Side-chain preferences of a nanobody against a Rhizobium helix-hairpin-helix protein

The target is a helix-hairpin-helix domain-containing protein from Rhizobium sp. P32RR-XVIII.

Target sequence: MPRSSQSSMKTGQKDNRDPPVTSYLPGWVARALAANGIRRLAEAASMSDADLLKLPGIGKASVKLIRSASRKSRREHRGQTSGTTT

Starting nanobody (VHH): QVQLVESGGGLVQPGGSLRLSCAASGSYFSLIDMGWYRQAPGKQRELVAHITSGGSTNYADSVKGRFTISRDNAKNTVYLQMNSLKPEDTAVYYCNEVPSDPVIPRSSYVSAFDSWGQGTQVTVSS

Both chains are numbered sequentially, without an antibody numbering scheme. The site includes target Tyr24, Pro26, Gly27, Trp28 and Arg31, the Gly57–Gly59 loop, and a helical stretch from Lys60 to Lys72. The binder approaches it with CDR1 and CDR3, and all mutations are in the binder. Every structure and binding outcome here is a computational prediction, not a measurement.

1. Introduced into the starting design, L31V/V103L is predicted to impair binding. Binder Leu31 in CDR1 originally rests against target Leu65, and Val103 in CDR3 against target Gly57 and Ile58. The candidate cannot be placed with confidence; shortening one hydrophobic side chain or lengthening the other may spoil the fit.

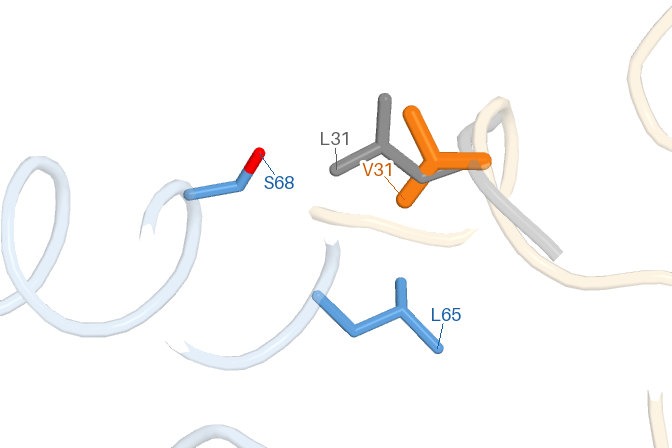
L31V, overlaid on the earlier pose near target Leu65 and Ser68, with the old side chain gray, the new one orange and target residues blue. Each close-up shows one of several predicted models, with close polar atoms joined by dashes; the discussion ignores those that don't recur across predictions.

2. The P99F/D101W candidate is expected to bind less well. Both original CDR3 residues lie against target Trp28, and Asp101 also hydrogen-bonds to target Ser62 and the Gly59 backbone. No reliable pose emerges, plausibly because tryptophan cannot reproduce those bonds or because two large rings crowd the site.

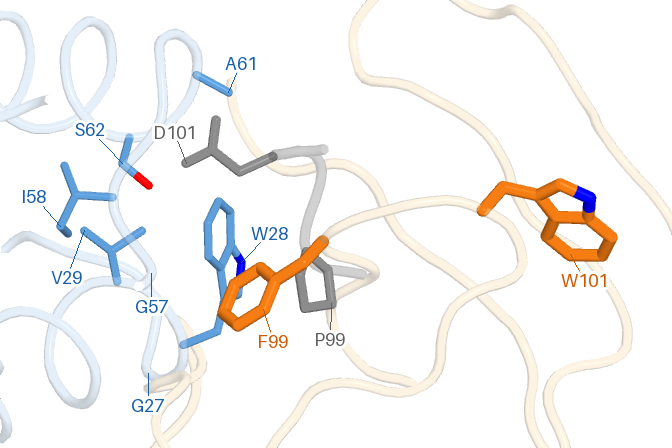
P99F/D101W, overlaid on the earlier pose near target Trp28, Ala61 and Ser62.

3. Computed against the running best, F113I leaves binding about level and is not retained. Phe113 in CDR3 sits against target Trp28, whereas isoleucine only grazes target Arg31. The aromatic contact therefore appears dispensable.

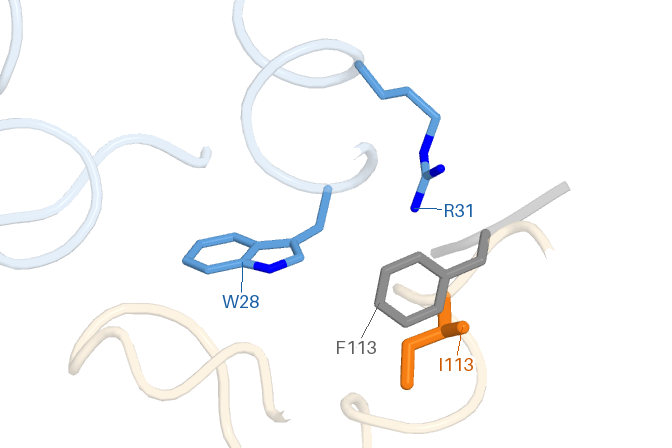
F113I beside target Trp28 and Arg31.

4. For V103T/R106E, the prediction is weakened binding. Threonine puts a hydroxyl where Val103 offers a methyl group to the target's Gly57–Ile58 loop, while glutamate reverses the charge of a CDR3 residue with no lasting target contact. The pose becomes uncertain, and either mutation could be responsible.

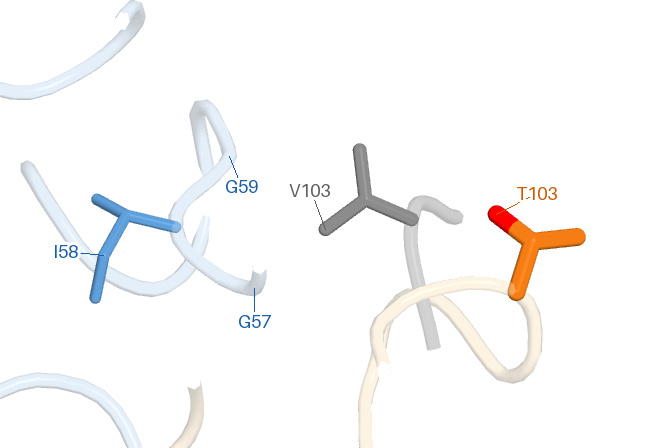
V103T, overlaid on the earlier pose near target Gly57, Ile58 and Gly59.

5. By the model's reckoning, D101Y/V103D is a weaker binder than the running best. It removes the carboxylate that bonds to target Gly59 and Ser62 and introduces one at the nonpolar contact with Ile58. Either change could explain why no convincing arrangement is found.

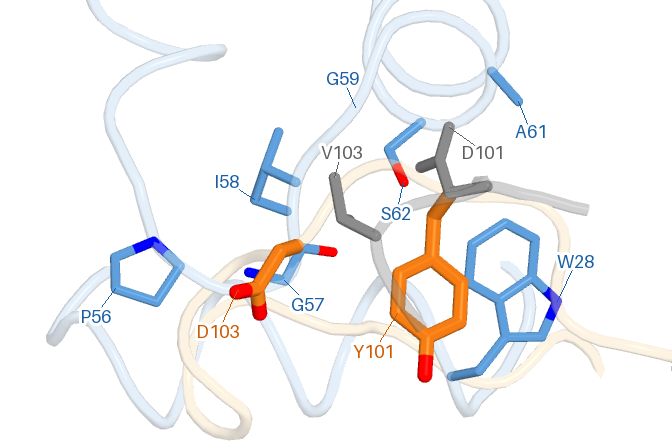
D101Y/V103D, overlaid on the earlier pose near target Trp28, Ile58 and Ser62.

6. Placed in the running best, S27G/D114G reduces predicted binding. Ser27 in CDR1 only brushes target Tyr24 and Lys72, but Asp114 in CDR3 forms a salt bridge with target Arg31. Losing that charge pair is a plausible cause of the unresolved pose, although two glycines may also loosen the loops.

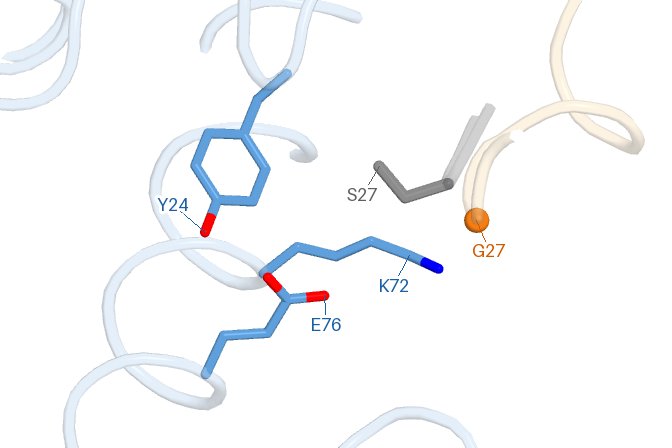
S27G, overlaid on the earlier pose near target Tyr24, Lys72 and Glu76.

7. The P99D candidate is expected to bind worse, and its position on the target is uncertain. Pro99 lays a rigid, nonpolar ring against target Trp28. Aspartate offers neither that surface nor that backbone restraint, so this single mutation suggests that one or both matter.

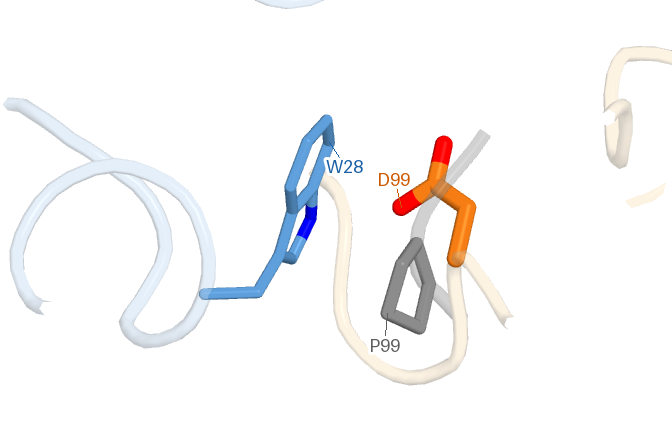
P99D beside target Trp28.

8. Compared with the running best, F113Y has a negative computed effect on binding. It adds only a hydroxyl to the ring that meets target Trp28, yet no dependable pose results. Since isoleucine is tolerated, the extra length or polarity may be poorly accommodated.

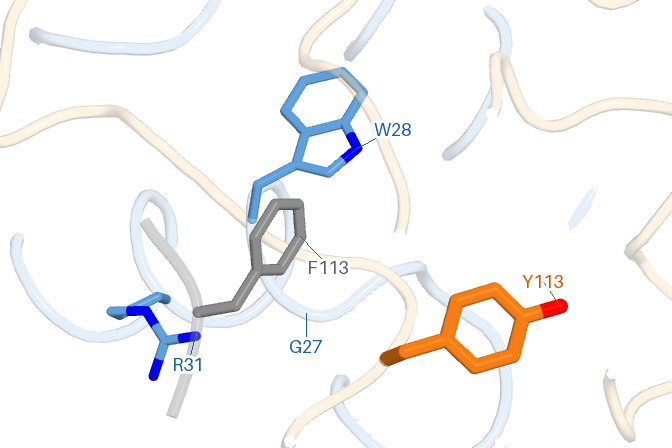
F113Y, overlaid on the earlier pose near target Gly27, Trp28 and Arg31.

9. For A112I/F113L, predicted binding improves, and the candidate becomes the running best. Ile112 in CDR3 keeps alanine's backbone hydrogen bond to target Arg31 and adds packing against target Trp28, while Leu113 touches both only lightly. Hydrophobic cover of the tryptophan seems to pass from position 113 to 112, although neither mutation is tested alone.

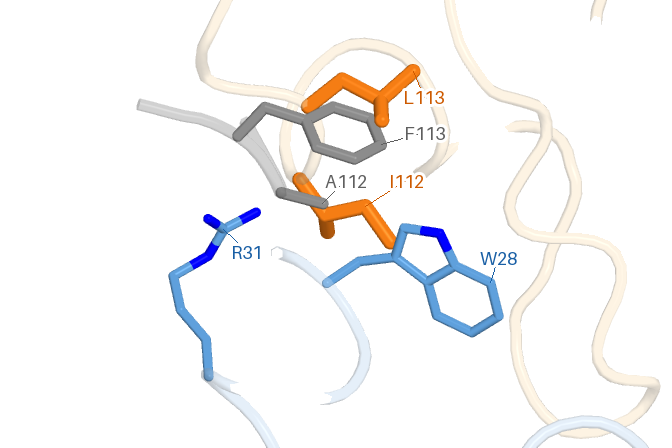
A112I/F113L beside target Trp28 and Arg31.

10. The model rates S111R/L113A a stronger binder than the running best, and both mutations are carried forward. Arg111 gains a marginal contact with target Arg31, which Ala113 also skims. Elsewhere in CDR3, Glu97 loses a hydrogen bond to target Trp28 but regains packing on Pro26 and a bond to the Gly27 backbone. The loop may settle differently, since the mutated residues' own contacts do not explain the gain.

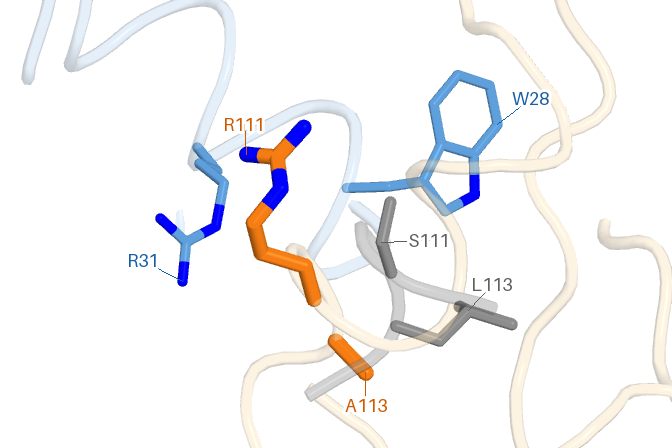
S111R/L113A beside target Trp28 and Arg31.

11. Introduced into the new running best, S100T/I104S severely impairs predicted binding. In CDR3, Ser100 lies at the edge of target Trp28, Ala61 and Leu65, while Ile104 presses against Trp28. The model no longer settles on a pose, perhaps because serine removes hydrophobic cover or threonine's branch disturbs the loop.

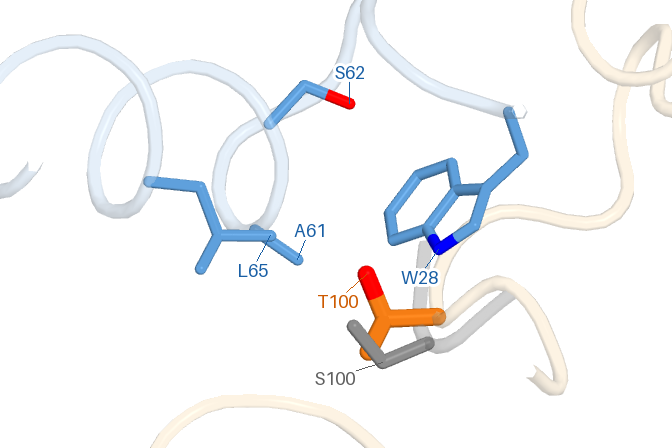
S100T, overlaid on the earlier pose near target Trp28, Ala61, Ser62 and Leu65.

12. The Y28R/I104N candidate is expected to bind far worse. Tyr28 in CDR1 lies along target Tyr24, Leu25 and Pro26, and Ile104 against Trp28. Both largely nonpolar contacts receive strongly polar replacements, which may account for the lack of a credible pose.

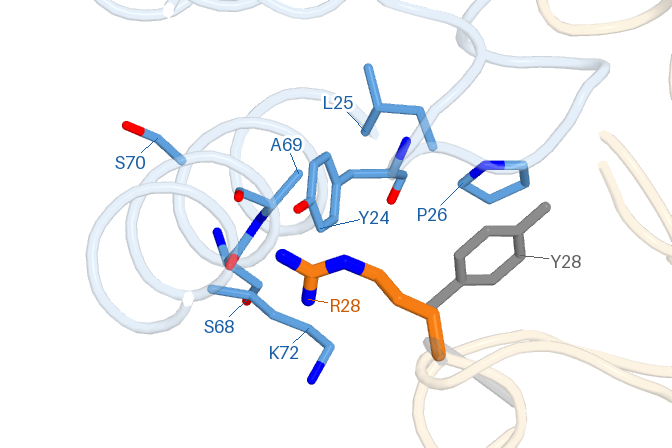
Y28R, overlaid on the earlier pose near target Tyr24, Leu25, Pro26 and Lys72.

13. Computed against the running best, S100W/A113E is strongly unfavorable for binding. Two small residues with faint target contacts become a bulky ring near Trp28 and Leu65 and an acid near Arg31. A new salt bridge is conceivable, but no trustworthy pose supports one, and crowding or added polarity may dominate.

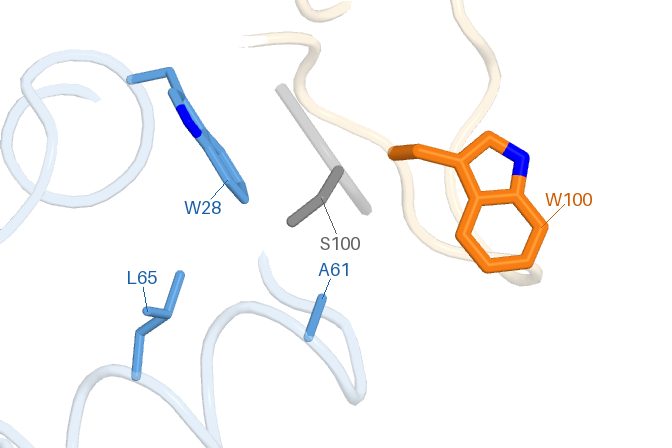
S100W beside target Trp28, Ala61 and Leu65.

14. For E97F/V98N, the prediction is greatly weakened binding. Glu97 contacts target Pro26 and Trp28 and hydrogen-bonds to the Gly27 backbone, while its neighbor Val98 scarcely reaches Trp28. Phenylalanine cannot make that bond, which may explain the uncertain placement, although asparagine could also unsettle CDR3.

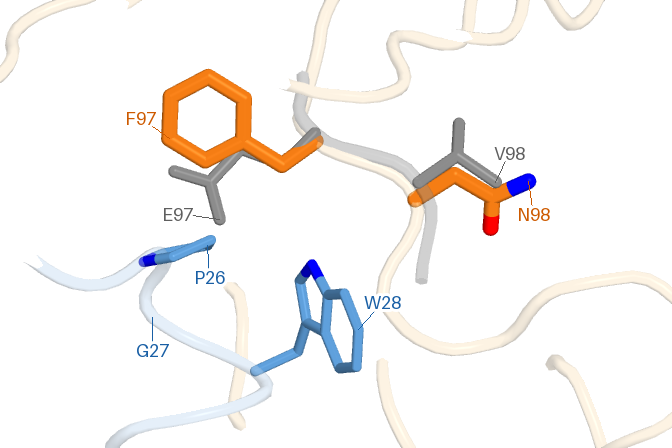
E97F/V98N, overlaid on the earlier pose near target Pro26, Gly27 and Trp28.

15. By the model's reckoning, Y28M is a much stronger binder and becomes the running best. Whereas tyrosine lies along target Tyr24–Pro26, methionine packs against Leu65, Ser68 and Ala69 on the target helix. The backbone of binder Ser27 also gains a hydrogen bond to target Lys72. A flexible, nonpolar side chain apparently fits this helical surface and lets CDR1 seat more favorably.

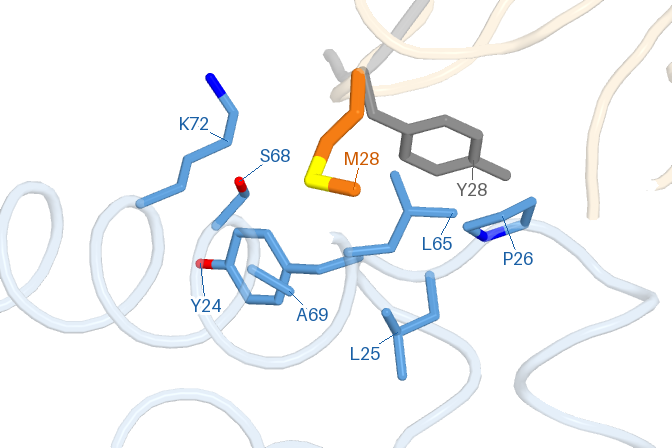
Y28M among target Tyr24, Pro26, Leu65, Ser68, Ala69 and Lys72.

16. Applied to the running best, V103H/D114R sharply lowers predicted binding. Histidine brings a larger polar ring to valine's contact with target Gly57–Gly59, and arginine replaces the salt bridge to target Arg31 with a like charge. Poor fit, repulsion or both could leave the pose undetermined.

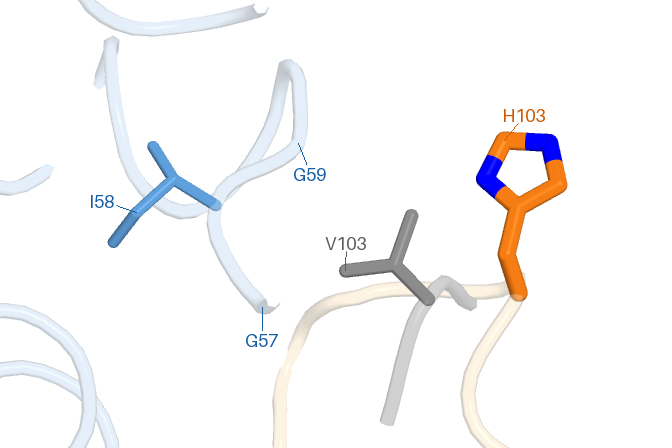
V103H, overlaid on the earlier pose near target Gly57, Ile58 and Gly59.

The best design overall carries Y28M/S111R/A112I/F113A. It is predicted to bind far better than the starting nanobody, with a confidently modelled interface.

Final sequence: QVQLVESGGGLVQPGGSLRLSCAASGSMFSLIDMGWYRQAPGKQRELVAHITSGGSTNYADSVKGRFTISRDNAKNTVYLQMNSLKPEDTAVYYCNEVPSDPVIPRSSYVRIADSWGQGTQVTVSS

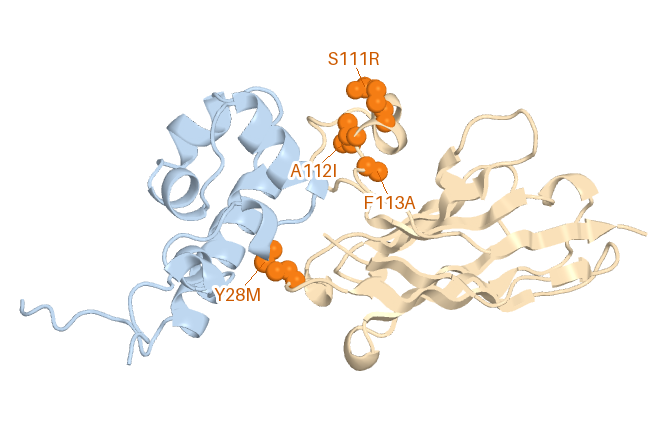
The final complex, with the target pale blue, the binder pale orange and side chains that differ from the start as orange spheres.

The predictions favor a binder that surrounds target Trp28 with nonpolar surface, supplied by Pro99 and Ile104, and covers the Gly57–Gly59 loop with the compact Val103. They also favor keeping three acidic residues: Glu97 bonds to the backbone of target Gly27 and Trp28, Asp101 to the Gly59–Ser62 region, and Asp114 pairs with Arg31. Ile112 adds packing and a backbone hydrogen bond at Arg31 in the final model, while position 113 can be small and aliphatic. In CDR1, the preference is for flexible, hydrophobic methionine at position 28, facing target Leu65, Ser68 and Ala69.

The predictions argue against aspartate at position 99 and tyrosine at 113, each tested alone. They also discourage polar replacements at 103 and 104, bulky rings at 97 and 99–101, and loss of the acid at 114, although these cautions rest on paired mutations whose individual effects remain unresolved.